# Shaping a nanobody interface on a Frankiaceae plasmid stabilization protein

The surface this binder covers is a set of strands and adjoining loops on a plasmid stabilization system protein from Frankiaceae. It mixes charged side chains, notably arginines, with aliphatic and aromatic ones.

Target sequence (possibly one domain of the protein): MARYTIRWVTYAEQQRDTLPSESRHDLEALLNRLINDPRRQGTYDKRTELWRTVFGYGLLTYSIEDRWVTITVLRATWIG

Starting nanobody (VHH): QVKLEESGGGLVQAGGSLRLSCAASERNLDEALMAWFRQAPGAEREFVAVIVLLGGRTYYADSVKGRFTISRDNAKVTVYLQMNNLKREDTAVYFCAVQLEWGKMSDEGLYDYWGQGTQVTVSS

Structure prediction before any mutation:
């Protein structure tokens, strides 16, 4: 299976940088799973055409671009 | 427009159990947060529990962890709150609420729709 590159849009990058330190391990573990099999890690939302998944108290929204073997993270929302 | 209807409240002895239900009128809530809040007389409304409908992940206030369980019915947009080992301090009106766009789970101002509430009274 292809190994994806993770790209962060500016808004999501800012959200990531404000996440509490306790989220770090869970987020890193999720990202490692995403690069190997992004469709298995989350649920596709037809309305937004985006994927969503959970890491601890965090919610990650991403798209999968097979043409460029890239995962684009659009949001990383902390609900805690 | 989402209508929420709570049921299952009542009078129960300390140490007892109750199961609350919250039925939503709208089927297209698969990505919402559905939560329970409660309000005792003279107190502010406080967060109790939430289920993230996308994926089913649950979160609890510290005061209820290990005693309360939030869950959902896969066939309906119905969320349950199983309350075990009830204490007098659990006496309150319990409200079901929906947050359509993900945000802080304990911020009642982020919840878009609310039920009318169901009374839970725990006697000694």
């Amino acid at each position: 299976m292809a190994r994806y590159t993770i790209r962060w849009v500016t808004y999501a990058e800012q959200q990531r940088d404000t996440l509490p330190s306790e989220s770090r391990h869970d987020l890193e573990a999720l990202l490692n799973r995403l690069i190997n099999d992004p469709r298995r890690q989350g649920t596709y939302d037809k309305r937004t055409e985006l994927w969503r998944t959970v890491f601890g108290y965090g919610l990650l929204t991403y798209s999968i671009e097979d043409r460029w073997v890239t995962i684009t993270v659009l949001r990383a929302t902390w609900i805690g | 427009q989402v209508k929420l209807e709570e049921s299952g409240g009542g009078l129960v002895q300390a140490g007892g159990s109750l199961r609350l239900s919250c039925a939503a009128s709208e089927r297209n809530l698969d990505e919402a947060l559905m939560a329970w809040f409660r309000q005792a007389p003279g107190a502010e409304r406080e967060f109790v529990a939430v289920i993230v409908l996308l994926g089913g992940r649950t979160y609890y206030a510290d005061s209820v962890k290990g005693r309360f369980t939030i869950s959902r019915d896969n066939a309906k947009v119905t969320v349950y709150l199983q309350m075990n080992n009830l204490k007098r301090e659990d006496t309150a009106v319990y409200f079901c609420a929906v947050q359509l766009e993900w945000g802080k789970m304990s911020d009642e101002g982020l919840y878009d729709y609310w039920g009318q509430g169901t009374q839970v009274t725990v006697s000694s």

Residues are numbered sequentially along each chain, not by an antibody scheme. All structures and outcomes here are computed predictions, and none has been tested experimentally.

At the start, the binder's CDR1 faces the target's charged D45, R47 and R52. CDR2 stretches from target T43 to Y57, while CDR3 meets target R52, L59, R75 and the C-terminal tail. Each round makes substitutions in the incumbent, the best design so far, and is judged against it.

## Round 1: L54→T/G103→P

L54→T/G103→P underperforms in silico, so the starting design stays. Binder L54 in CDR2 rests against target T43 and R52, while G103 in CDR3 only grazes target T77 and I79. Threonine offers less nonpolar surface and proline restricts the backbone, but the variant cannot be placed reliably and neither substitution can be singled out.

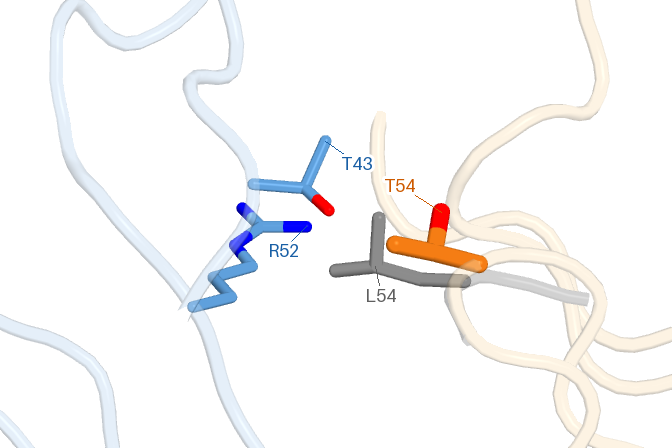
L54→T near target T43 and R52, overlaid on the earlier pose, with the old side chain gray, the new one orange and target residues blue. Only one of the repeated predictions is pictured each time, with dashes for its possible hydrogen bonds; the description keeps to bonds found in a majority of the models.

## Round 2: Y59→F

With Y59→F, predicted binding is essentially unchanged, and the incumbent is kept. Binder Y59 in CDR2 lies against target Y57 and I79 and hydrogen-bonds to the backbone of target G56. Phenylalanine keeps the ring contacts but has no hydroxyl to make that bond. In this background, the ring appears sufficient.

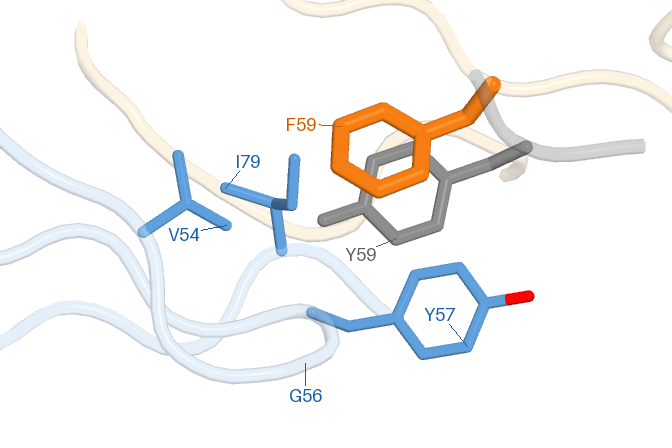
Y59→F beside target G56, Y57 and I79.

## Round 3: Y59→F/G103→T

Y59→F/G103→T gives a predicted loss and is dropped, with no dependable pose to inspect. Since Y59→F alone is neutral in this same background, suspicion falls on G103→T, by itself or in combination. Near target T77 and I79, CDR3 may need glycine's small size or flexibility, which would also fit round 1.

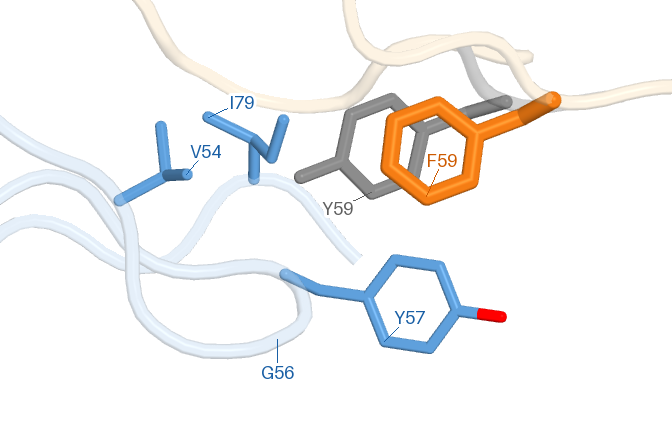
Y59→F with target V54, G56, Y57 and I79.

## Round 4: W102→M

W102→M scores about level with the incumbent and is not adopted. The tryptophan in CDR3 touches target R52 and L59, whereas methionine retains only L59. A long nonpolar side chain thus seems an adequate substitute here, even without reaching the arginine.

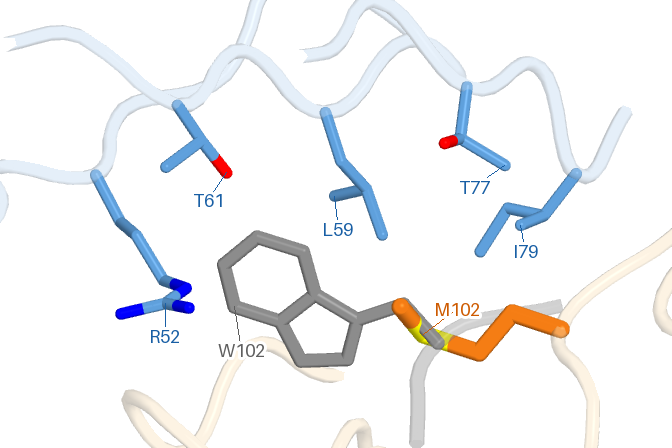
W102→M among target R52, L59, T61, T77 and I79.

## Round 5: E31→D/K104→L

E31→D/K104→L outperforms the starting design in silico and becomes the incumbent. In CDR1, the shorter aspartate keeps the salt bridges to target R47 and R52 and now also nestles against R52, though it remains near the like-charged D45. In CDR3, lysine's contact with target G80 gives way to leucine lightly brushing W78, I79 and G80. Either a snugger acid or a less polar residue beside the tail could help, and their contributions cannot be separated.

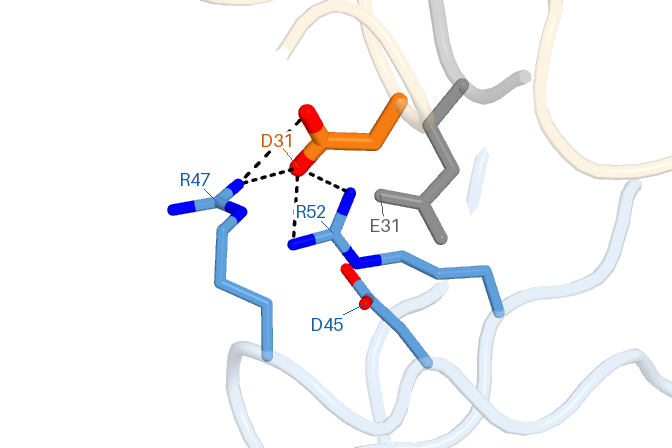
E31→D facing target D45, R47 and R52.

## Round 6: W102→K

W102→K causes a large predicted loss and is discarded. In the incumbent, the tryptophan sits against target R52, L59 and T77; the lysine variant has no reliable placement. Lysine is long and flexible like the tolerated methionine, so the likely problem is its positive charge, brought close to an arginine and a leucine.

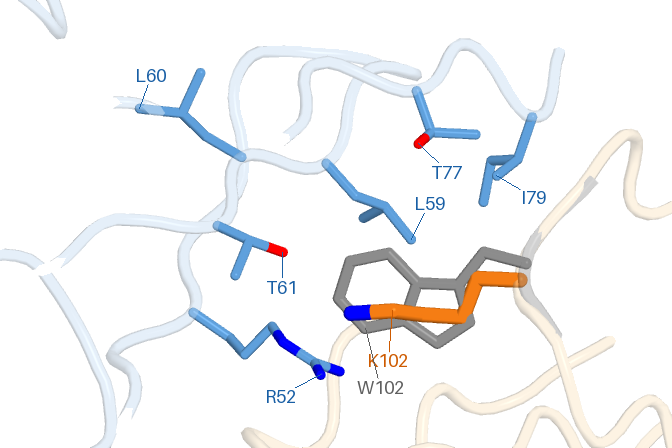
W102→K overlaid on the earlier pose, near target R52, L59 and T77.

## Round 7: Y59→L/W102→V

The modelled interaction gets much weaker with Y59→L/W102→V, so the incumbent stands. Leucine lacks the ring that meets target Y57 and I79 and the hydroxyl that reaches G56, while valine is probably too short to span target R52, L59 and T77. The pose becomes uncertain, and either change, or both, could be responsible.

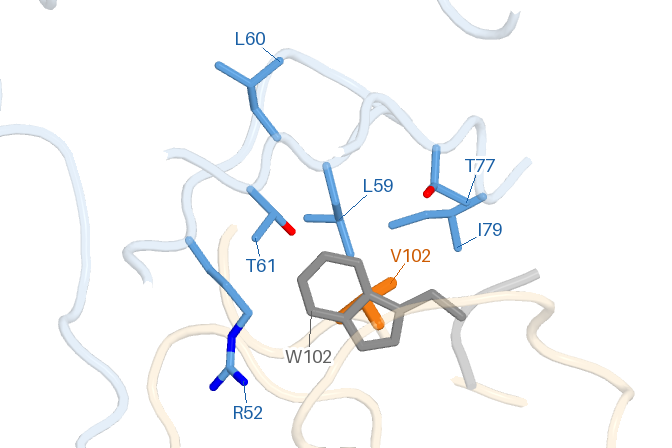
W102→V with target R52, L59, T77 and their neighbours.

## Round 8: G55→I

G55→I brings a predicted gain and is carried forward. The CDR2 glycine makes only glancing contact with target T43, but isoleucine lies along target R52, T53 and V54. It probably covers a stretch of strand that glycine leaves open. Even arginine and threonine offer carbon surface for a hydrophobic partner.

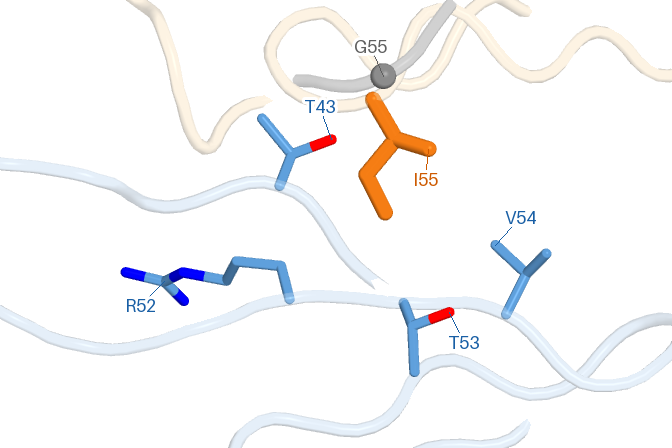
G55→I next to target T43, R52, T53 and V54.

## Round 9: E101→F

E101→F scores far below the incumbent and is set aside. The CDR3 glutamate forms a salt bridge with target R75, while phenylalanine makes no persistent contact with the target. Aromatic rings can stack on arginines, but this position appears to need the complementary charge.

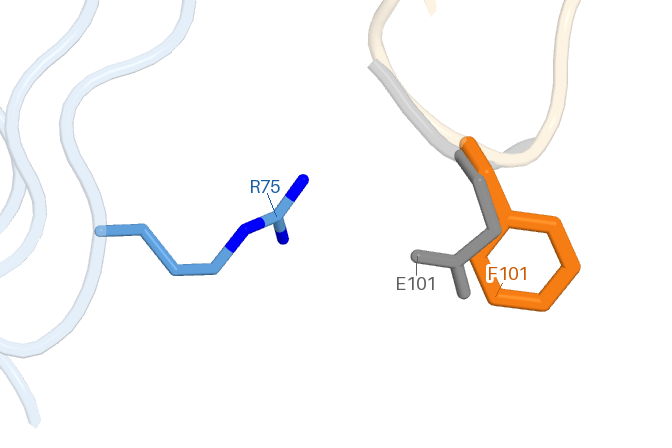
E101→F near target R75.

## Round 10: M105→Y

Predicted binding is sharply reduced by M105→Y, which is not kept. Binder M105 in CDR3 fits against target Y57 and I79, and its backbone hydrogen-bonds to that of I79. The variant yields no trustworthy pose. One plausible reading is that a rigid, bulky ring cannot fit where methionine bends, and so disturbs the backbone pairing too.

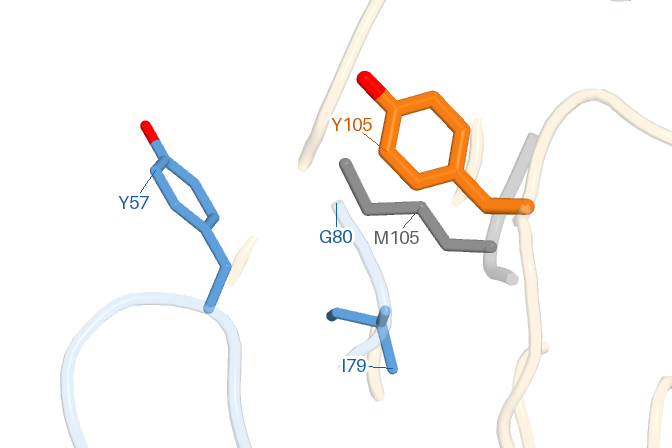
M105→Y beside target Y57, I79 and G80.

## Round 11: Y59→F

Y59→F, now made in the design carrying D31, I55 and L104, underperforms badly in silico and is rejected. The incumbent's tyrosine still touches target Y57 and I79 and bonds to G56, but this time the phenylalanine variant cannot be positioned with confidence. The contacts do not explain the difference from round 2. The hydroxyl may matter more in this background, a reminder that tolerance need not transfer between designs.

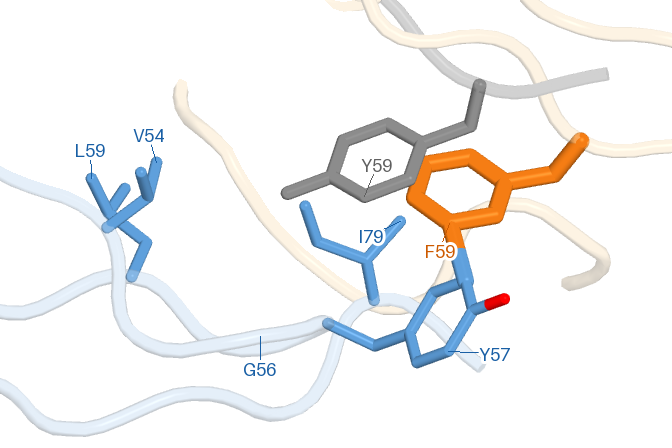
Y59→F among target V54, G56, Y57, L59 and I79.

## Round 12: I55→M

I55→M weakens the modelled interaction, so isoleucine stays. Methionine still reaches target T53 and V54 but loses the contact with R52. Hydrophobicity alone seems insufficient: isoleucine's compact, branched shape may match this strand better.

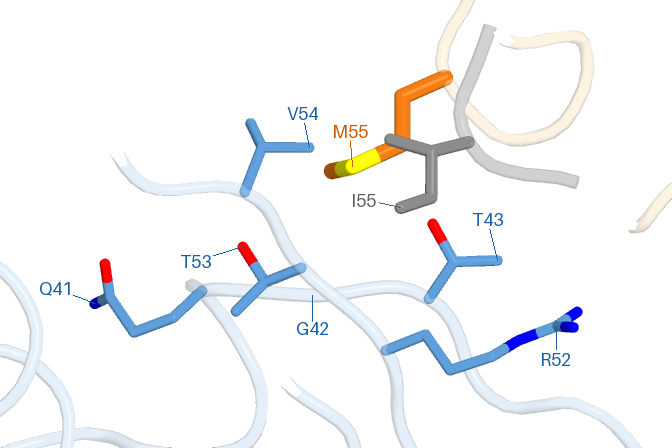
I55→M along target R52, T53 and V54.

## Round 13: Y59→K

Y59→K falls far below the incumbent in silico and goes no further. No convincing pose emerges. Lysine can donate hydrogen bonds, yet it is probably a poor stand-in for a flat ring against target Y57 and I79, and its charge would be costly to bury there.

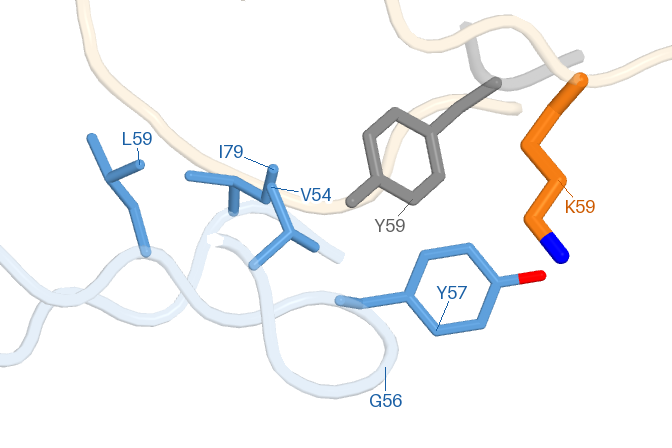
Y59→K near target G56, Y57 and I79.

## Round 14: R57→K

Predicted binding is improved by R57→K, and this variant takes over as incumbent. Both side chains lean on target V54 from CDR2, and both are positively charged. Lysine's slimmer end may be easier to accommodate, but the unchanged contact does not explain the gain.

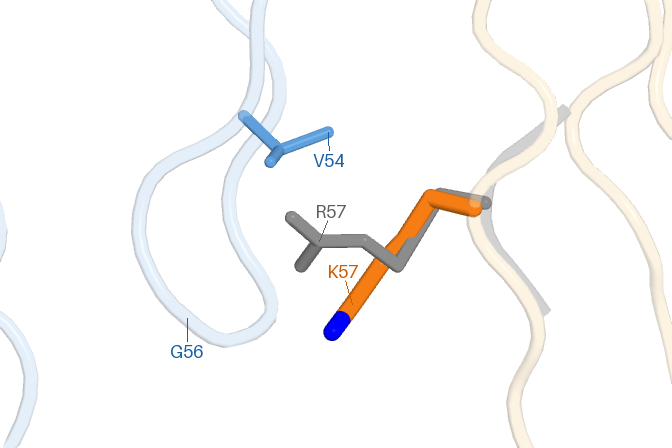
R57→K with target V54 and G56.

## Round 15: L33→W

L33→W produces a steep predicted loss, and the incumbent remains. Binder L33 in CDR1 only skims target L59, which might suggest room for something larger. The tryptophan variant has no well-defined pose, however, so the indole may crowd the interface or the binder's own neighbouring loops.

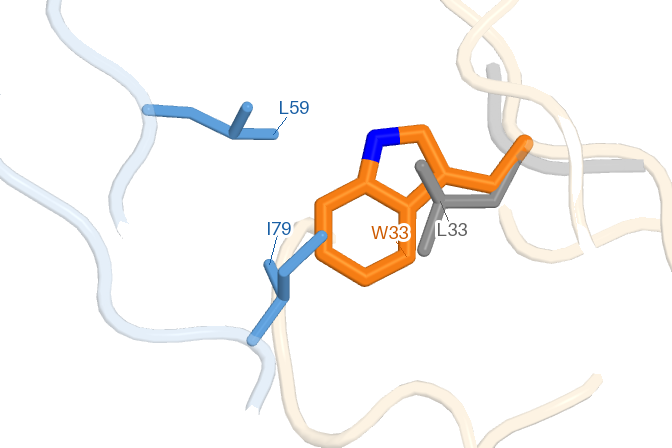
L33→W overlaid on the earlier pose, near target L59 and I79.

## Round 16: L33→V

L33→V also scores far below the incumbent and is not retained. Its placement is again uncertain, and crowding by extra bulk cannot account for a smaller residue. Leucine's slight contact with target L59 explains neither result; its particular shape may instead support the binding loops.

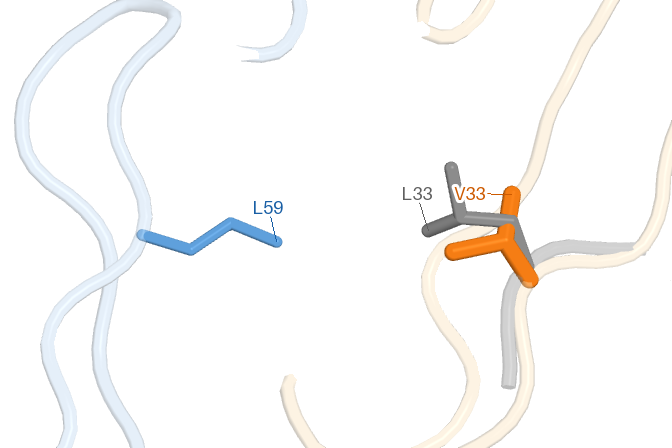
L33→V overlaid on the earlier pose, beside target L59.

## Round 17: Y59→D

With Y59→D, the modelled interaction is far weaker, and tyrosine stays. The complex has no dependable geometry. Aspartate removes the ring that meets target Y57 and I79 and cannot ordinarily donate a hydrogen bond to the G56 backbone. Together with the lysine result, this suggests that neither charge suits the spot.

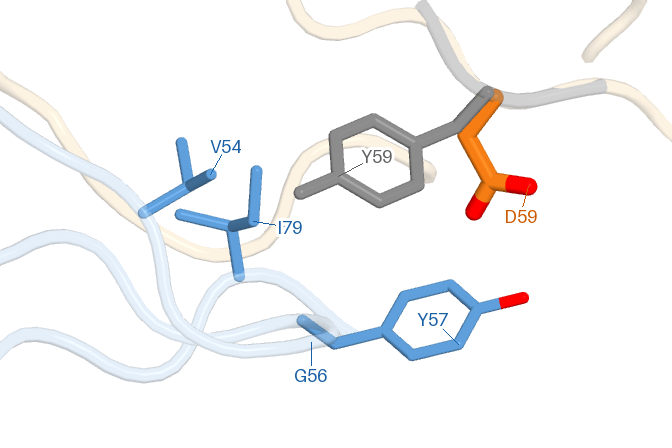
Y59→D overlaid on the earlier pose, near target G56, Y57 and I79.

## The resulting design

The best design is the one from round 14, carrying E31→D/G55→I/R57→K/K104→L. It far outperforms the starting nanobody in silico, although its predicted interface is only moderately confident.

Its sequence: QVKLEESGGGLVQAGGSLRLSCAASERNLDDALMAWFRQAPGAEREFVAVIVLLIGKTYYADSVKGRFTISRDNAKVTVYLQMNNLKREDTAVYFCAVQLEWGLMSDEGLYDYWGQGTQVTVSS

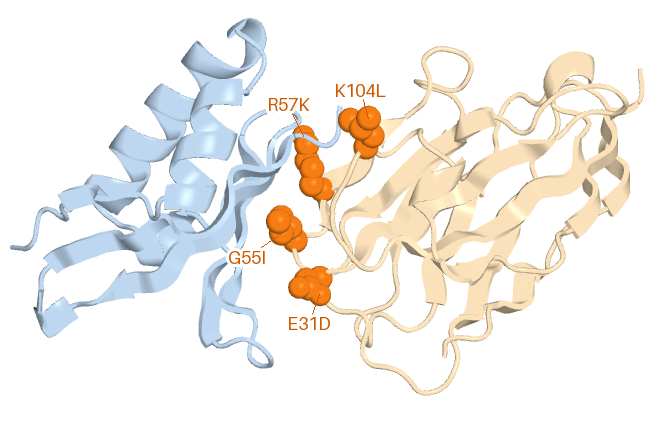
The whole final complex, with the target pale blue, the binder pale orange and side chains that differ from the start as orange spheres.

## What this target wants from a binder

The predictions favor acids opposite the target's arginines: binder E101 for R75, and D31 for R52. In the final model, D31 no longer pairs with target R47, and binder D30 sits near the like-charged target D45, an untested possible liability. Aspartate at 31 and leucine at 104 are supported only as a pair.

Between the charges, the predictions favor well-fitted nonpolar surface. Binder I55 covers the target's R52 to V54 strand better than glycine or methionine, flanked by L54 against T43, D45 and R52 and by K57 against V54. Binder V52 and W102 meet target L59. Position 102 appears to need a large, uncharged side chain, with methionine tolerated in the starting background.

Target Y57 and I79 are engaged by binder Y59 and M105, each adding a hydrogen bond to the target's backbone. Tyrosine is the safest choice at 59, since phenylalanine is tolerated in one background but not in another.

The modelled results argue against charge at binder position 59, lysine at 102, and an aromatic ring in place of E101 or M105. They also favor keeping L33 and, less conclusively, G103: a residue that hardly contacts the target is not necessarily free to change.